Side-chain swaps in an antibody Fv against a bacterial GIY-YIG domain-containing protein

A loop tryptophan was the most distinctive residue of the site on the target, a bacterial GIY-YIG domain-containing protein. Nearby, a strand presented a lysine, a leucine and exposed backbone groups. All structures and binding outcomes here were computed predictions, and none was measured.

Target sequence: MAKRNIYKYDFKLGNKILHSGITNDMERREKEHQIGWPSGHIVQVGNRTTRKAAEDWEDSKHKTITPKQK

Starting Fv: VH: EVQLVQSGAEVKKPGESLKISCKGSGYTFSLGFTGWVRQMPGKGLEWMGDILPEYSRIYYSEKFKVQVTISADKSISTAYLQWSSLKASDTAMYYCARDAGPYKVGLFYWGQGTLVTVSS VL: DIVMTQTPLSLSVTPGQPASISCRSSQSLLTSDGINYLHWYLQKPGQSPQLLIYEASNRAEGVPDRFSGSGSGTDFTLKISRVEAEDVGVYYCMQSIGNSDTFGQGTKVEIK

Modelled complex:
Amino acid sequence: MAKRNIYKYDFKLGNKILHSGITNDMERREKEHQIGWPSGHIVQVGNRTTRKAAEDWEDSKHKTITPKQK
Amino acid sequence: EVQLVQSGAEVKKPGESLKISCKGSGYTFSLGFTGWVRQMPGKGLEWMGDILPEYSRIYYSEKFKVQVTISADKSISTAYLQWSSLKASDTAMYYCARDAGPYKVGLFYWGQGTLVTVSS
Amino acid sequence: DIVMTQTPLSLSVTPGQPASISCRSSQSLLTSDGINYLHWYLQKPGQSPQLLIYEASNRAEGVPDRFSGSGSGTDFTLKISRVEAEDVGVYYCMQSIGNSDTFGQGTKVEIK
């Protein structure tokens, strides 16, 4: 049974999404992003999941087409 | 000193392509937003979209998302605004603008503008 | 998109008198970090826009103290305590809270 220990997240400044990613350590990842954007913060997306499911989600966010405004 | 220098004025015909540029200096280009703003003759300012090269993030205004392409070349600190097929209604002044580096979003610094004239 | 509404759209002022411009947003521009993502710009005739006020109330570098911004949430005001000839132009508010930015319609300020 695959472990569900991976967080999906958005890194935001205000309500602006700067980046979407995955991590097993939200606090460390937030500090890494805050080197470039000190006022940014990480917001968890959904529940923790398996690495494969998180990677599939991340791929869908990063694939080919830059986000268009909805 | 932050500077944004845009490419020169353009006179084009409908159906032609065009790519205009905005070269930044005085800040780390990849760590901040560069945005594009349109001003039609005698009209107000319209935000078109922006790019954050650090994250390969591009967002478009809904009005412009199918009309233009925004891109950047980090190696020369330059953002681009591009049309594949110009229309007369694209006649306008186009500004680039950027945030105050990695700490604050907003259009803190502005280029001098690129006048694009599209006429038969 | 967040709609930004400025009033008035045109203003004629005697030199030395005060001026006030209102900007209202269709959604709150205040986030949990206590920042209002609302900015004011002036476009003088024939020039690029320039930042006057950022985050509702902070004067940008080099902006005279006769310019002040106030408000929070959805209602914001730009005030000029004494209008000078060099203040002529079009004033815009802009929100930067969401993934897209939006300008108000502009307020044209003229000297009477």

Numbering ran sequentially along each chain, without an antibody scheme, and binder residues are marked heavy or light. Each variant carried one swap and was compared with its parent, the best design up to that point.

The first variant changed heavy valine 105 to tryptophan in CDR-H3, where the valine lay against target Leu13. Predicted binding came out weaker than for the parent, which was kept. The tryptophan could not be placed reliably, so crowding by its large ring was only a possible explanation.

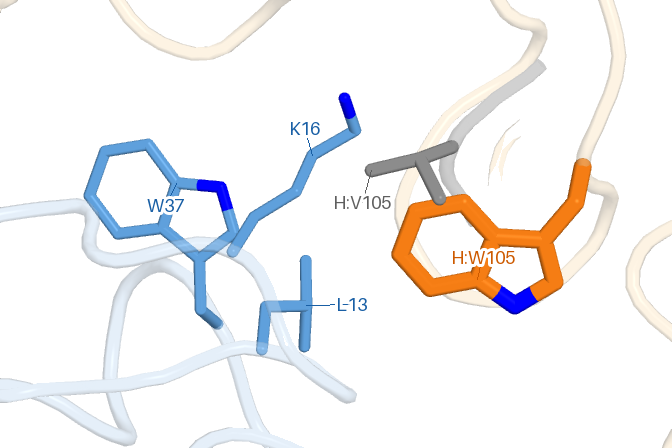
Heavy valine 105 to tryptophan, with the old side chain gray, the new one orange, and target Leu13, Lys16 and Trp37 blue. Throughout, dashed lines are the polar contacts of just the one model drawn; some don't hold up in repeat predictions, and the text doesn't count them.

Heavy leucine 52 to isoleucine altered a CDR-H2 contact with target Trp37. The variant was predicted to grip about as well as the parent and was set aside. Isoleucine met target Leu18 instead, perhaps offsetting lost contacts that included heavy Glu54's hydrogen bond to target Trp37 and heavy Arg57's packing against target Leu18.

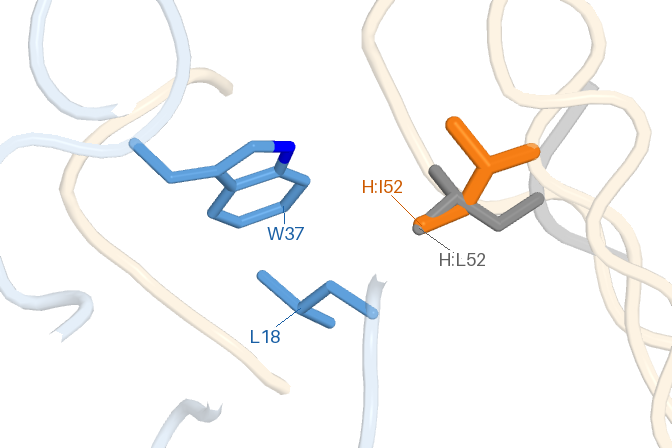
Heavy leucine 52 to isoleucine, with target Leu18 and Trp37.

Light threonine 31 to serine removed a methyl group from a CDR-L1 residue touching target Gly14. Computed binding hardly moved, and the parent stayed. Serine hydrogen-bonded to target Asn15, and heavy Val66 and Thr69 reached target Lys68, apparently without net benefit.

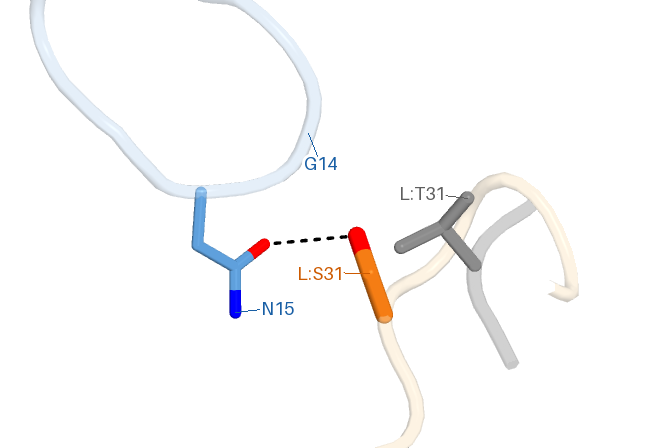
Light threonine 31 to serine, with target Gly14 and Asn15.

Heavy tyrosine 55 to phenylalanine took the hydroxyl from a CDR-H2 residue that contacted target Leu18, His19 and His33 and hydrogen-bonded to the last. The variant ranked better in prediction and became the parent. In a shifted pose, the ring kept those neighbors and added target Trp37. Heavy Leu31 met target Gly36 and Trp37, bonding to the latter through its own backbone. Heavy Phe33 left target Trp37, and hydrogen bonds from heavy Glu54 to that tryptophan and heavy Arg57 to the target Ile17 backbone disappeared. A wholly nonpolar ring may have settled better into this largely hydrophobic patch.

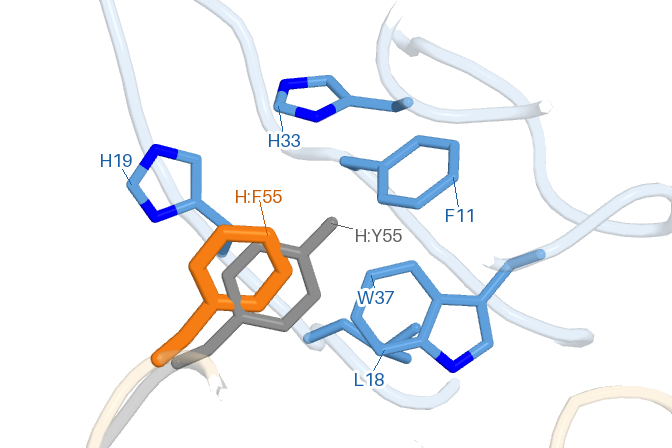
Heavy tyrosine 55 to phenylalanine, with target Phe11, Leu18, His19, His33 and Trp37.

Heavy tyrosine 59 to tryptophan enlarged a CDR-H2 residue that rested on target Lys16 and hydrogen-bonded to the target Ile17 backbone. The swap sharply reduced predicted affinity and was dropped. Its geometry was uncertain, but an indole probably could not reproduce the bond made by the tyrosine hydroxyl.

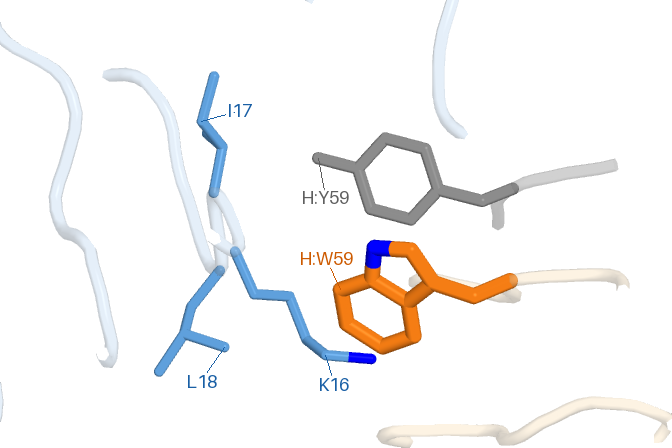
Heavy tyrosine 59 to tryptophan, with target Lys16, Ile17 and Leu18.

Light asparagine 99 to tryptophan, in CDR-L3, replaced another hydrogen-bond partner of the target Ile17 backbone. It appeared to hurt modelled binding and was not kept. The pose moved, with tryptophan touching target Ile17 and Ile65 and bonding through its backbone to target Lys16. Heavy Tyr59 lost its hold on the strand, while heavy Arg57 traded its bond to target Ser20 for one to the Ile17 backbone and approached the like-charged Lys16. These disruptions probably outweighed the added packing.

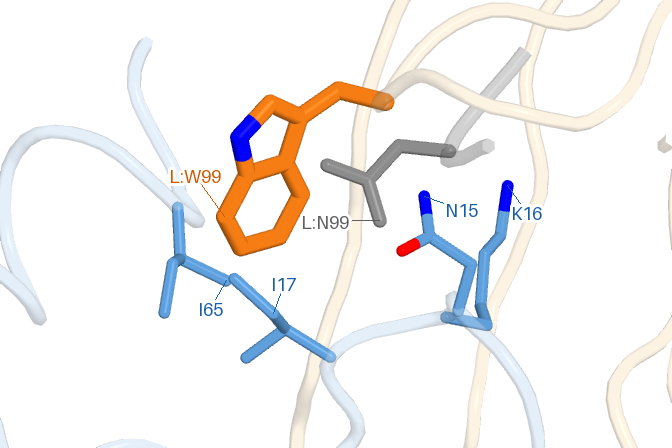
Light asparagine 99 to tryptophan, with target Asn15, Lys16, Ile17 and Ile65.

Light threonine 31 to isoleucine changed a residue that now only grazed target Asn15. Predicted binding came out stronger, and this variant became the parent. Isoleucine sat against target Gly14 and Asn15, although heavy Leu31 lost touch with target Gly36. The larger nonpolar side chain likely covered the target loop more fully than threonine or serine could.

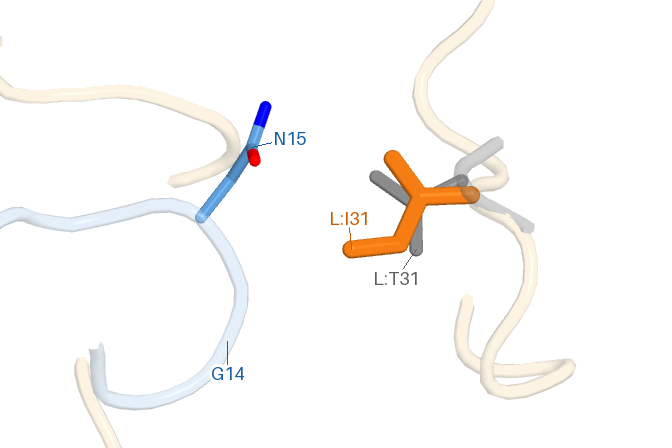
Light threonine 31 to isoleucine, with target Gly14 and Asn15.

Heavy tyrosine 59 to arginine replaced the residue holding target Lys16 and the Ile17 backbone. The variant was predicted to grip far worse and was discarded. Arginine made neither contact and put a positive charge near the lysine, suggesting repulsion. Light Asn99 also lost its bond to the strand, and heavy Arg57 again switched from target Ser20 to Ile17.

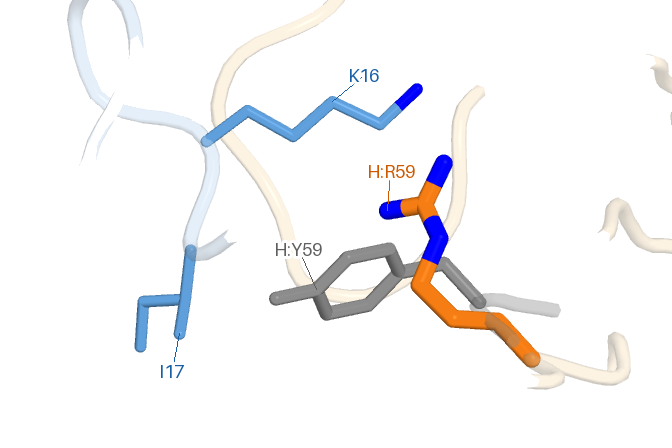
Heavy tyrosine 59 to arginine, with target Lys16 and Ile17.

Light tyrosine 37 to leucine removed a CDR-L1 ring lying against target Gly14. This pushed computed binding steeply downward, so tyrosine stayed. No dependable pose emerged, but leucine may have lacked the reach and flat face that let a ring cover the exposed backbone of a glycine.

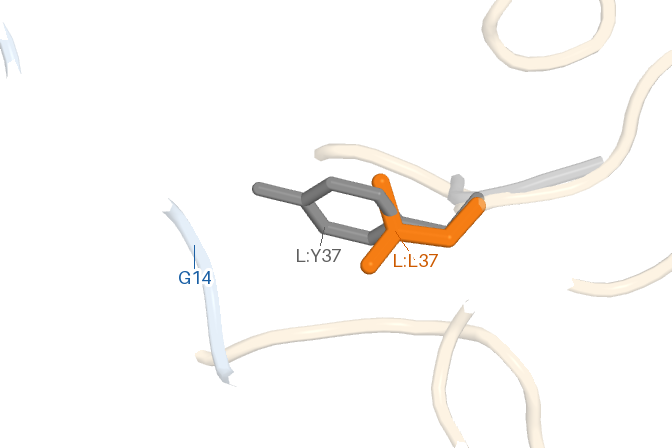
Light tyrosine 37 to leucine, laid onto the parent's pose, with target Gly14.

Heavy tyrosine 103 to valine shortened the CDR-H3 residue contacting target Pro38. The prediction was roughly equivalent to that for the parent, which was retained. Valine only brushed target Leu13 and Ser39, suggesting that the ring's contact with the proline contributed little.

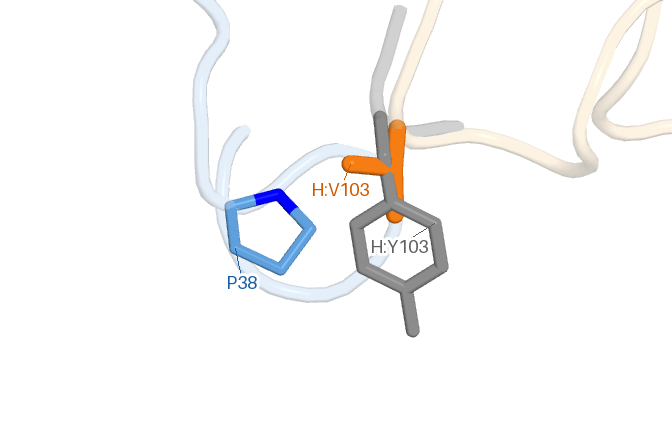
Heavy tyrosine 103 to valine, with target Pro38.

Heavy proline 102 to glutamate changed a CDR-H3 neighbor of target Trp37. The swap reduced predicted affinity and was left behind. Glutamate touched both target Gly36 and Trp37, so lost contact was not the explanation. A looser loop or a partly buried charge may have been responsible.

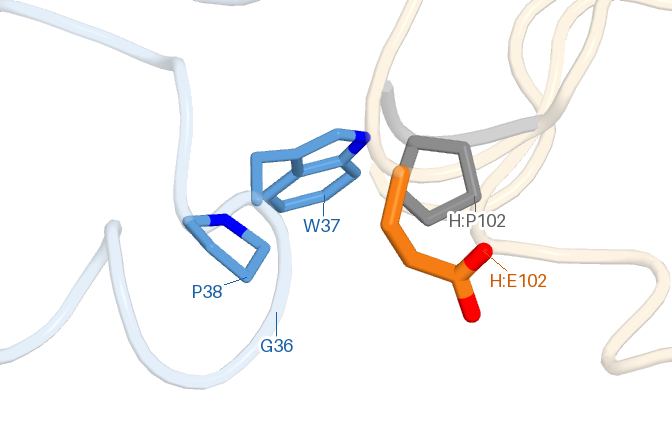
Heavy proline 102 to glutamate, with target Gly36, Trp37 and Pro38.

Heavy alanine 100 to proline affected a CDR-H3 position with no persistent target contact. It appeared to hurt modelled binding severely and was rejected. Proline made no lasting contact either, but the pose changed. Heavy Phe33 and Glu54 gained interactions with target Trp37 as heavy Leu31 lost them, while target Lys16 lost its salt bridge to heavy Asp50 and lay near heavy Arg57. Proline's constrained backbone probably reshaped the loop.

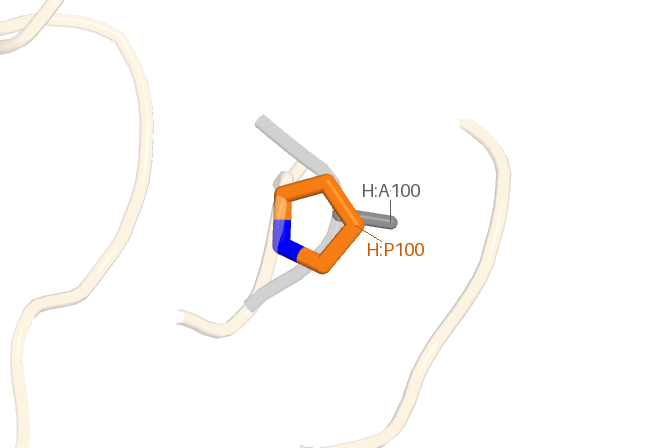
Heavy alanine 100 to proline, with the parent laid onto the new pose and no target residue close enough to draw.

Heavy glutamate 54 to tyrosine replaced an acidic CDR-H2 side chain resting against target Trp37. This pushed predicted binding upward, and the variant became the parent. Tyrosine touched the same residue, so the contacts alone did not explain the gain. An aromatic ring plausibly suited the indole better than a carboxylate did.

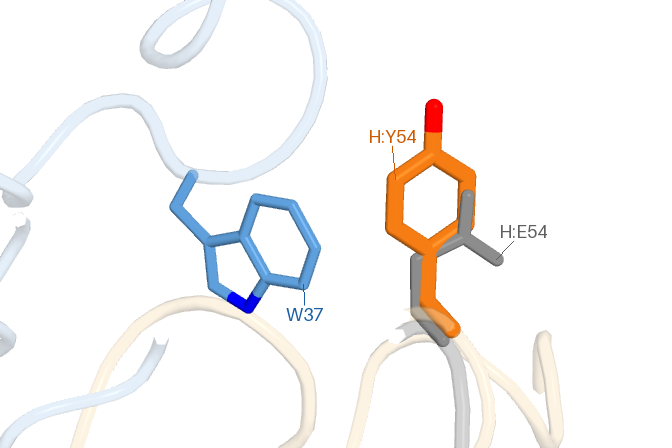
Heavy glutamate 54 to tyrosine, with target Trp37.

Heavy leucine 31 to arginine changed a CDR-H1 residue that leaned on target Trp37 and bonded to it through the binder backbone. The variant was predicted to be about level with the parent, which stayed. Both interactions survived, probably because the bond needed no particular side chain and arginine's aliphatic stem could stand in for leucine.

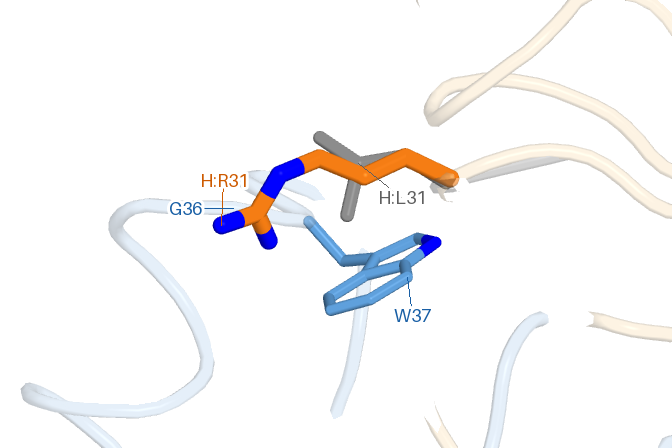
Heavy leucine 31 to arginine, with target Gly36 and Trp37.

Heavy valine 105 to isoleucine extended a residue now touching target Leu13 and Lys16. The swap was neutral for predicted affinity and was not carried forward. Isoleucine kept the same partners, suggesting room for an extra carbon but no reward for it.

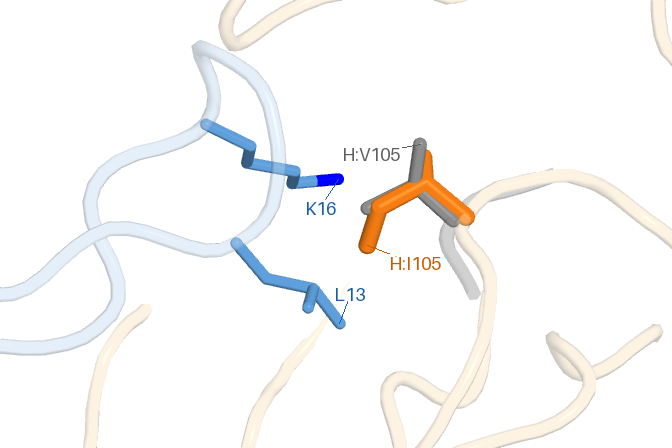
Heavy valine 105 to isoleucine, with target Leu13 and Lys16.

Heavy phenylalanine 55 to tyrosine returned the hydroxyl to the ring among target Leu18, His19, His33 and Trp37. It appeared to weaken computed binding, and phenylalanine was kept. Tyrosine added contact with target Phe11 and a hydrogen bond to target His33, but the heavy Leu31 backbone lost its bond to target Trp37. Accommodating the hydroxyl may have cost more than its bond repaid.

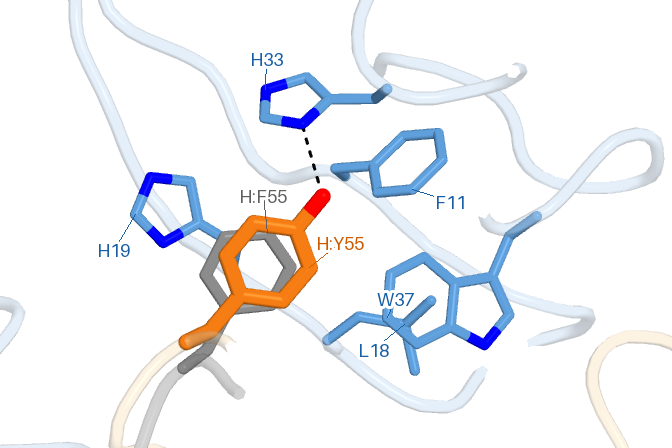
Heavy phenylalanine 55 to tyrosine, with target Phe11, Leu18, His19, His33 and Trp37.

Heavy phenylalanine 55 to methionine exchanged the ring in that same patch for a flexible chain. Predicted binding came out weaker than for the parent, which stood. Methionine reached target Leu18, His19 and Trp37 but not His33, suggesting that the ring's shape mattered as well as its nonpolar character.

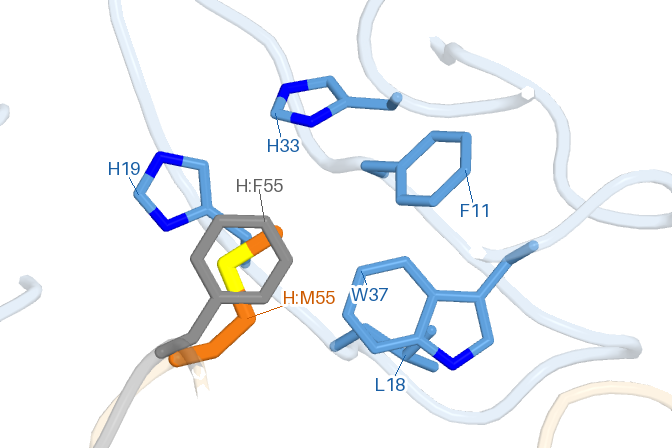
Heavy phenylalanine 55 to methionine, with target Phe11, Leu18, His19, His33 and Trp37.

The best design overall combined heavy tyrosine 55 to phenylalanine, light threonine 31 to isoleucine and heavy glutamate 54 to tyrosine. Its predicted binding was far better than that of the starting Fv, and its interface was modelled with confidence.

Final Fv: VH: EVQLVQSGAEVKKPGESLKISCKGSGYTFSLGFTGWVRQMPGKGLEWMGDILPYFSRIYYSEKFKVQVTISADKSISTAYLQWSSLKASDTAMYYCARDAGPYKVGLFYWGQGTLVTVSS VL: DIVMTQTPLSLSVTPGQPASISCRSSQSLLISDGINYLHWYLQKPGQSPQLLIYEASNRAEGVPDRFSGSGSGTDFTLKISRVEAEDVGVYYCMQSIGNSDTFGQGTKVEIK

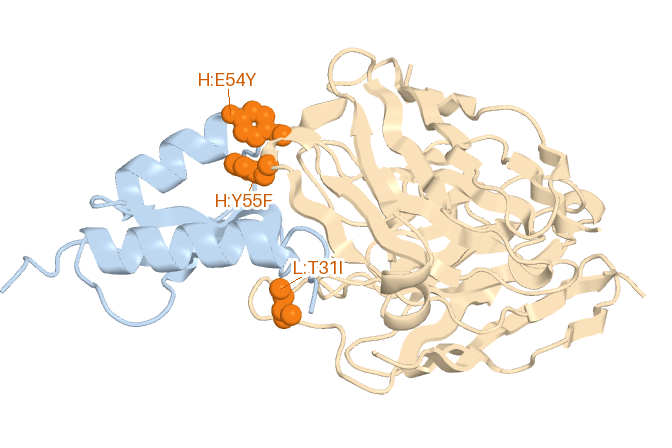
The final complex, with the target pale blue, the binder pale orange and side chains that differ from the start as orange spheres.

The predictions favored a binder that surrounded target Trp37 and Leu18 with aromatic and nonpolar residues, notably phenylalanine at heavy 55, tyrosine at heavy 54 and proline at heavy 102. Along the target strand they favored precise polar partners, with heavy Tyr59 and light Asn99 bonding to the target Ile17 backbone. Heavy Asp50 paired with target Lys16 and heavy Arg57 with target Ser20, although neither was varied. The target loop at Gly14 and Asn15 was best served by an aromatic ring at light 37 and a branched hydrophobic residue at light 31.

Heavy 31, 52 and 103 tolerated the swaps tried, and heavy 105 accepted valine or isoleucine. The predictions disfavored tryptophan at heavy 59, heavy 105 or light 99, positive charge beside target Lys16, glutamate against target Trp37, and a hydroxyl or flexible chain at heavy 55. They also argued against proline at heavy 100, which unsettled the modelled interface from a position that made no steady contact itself.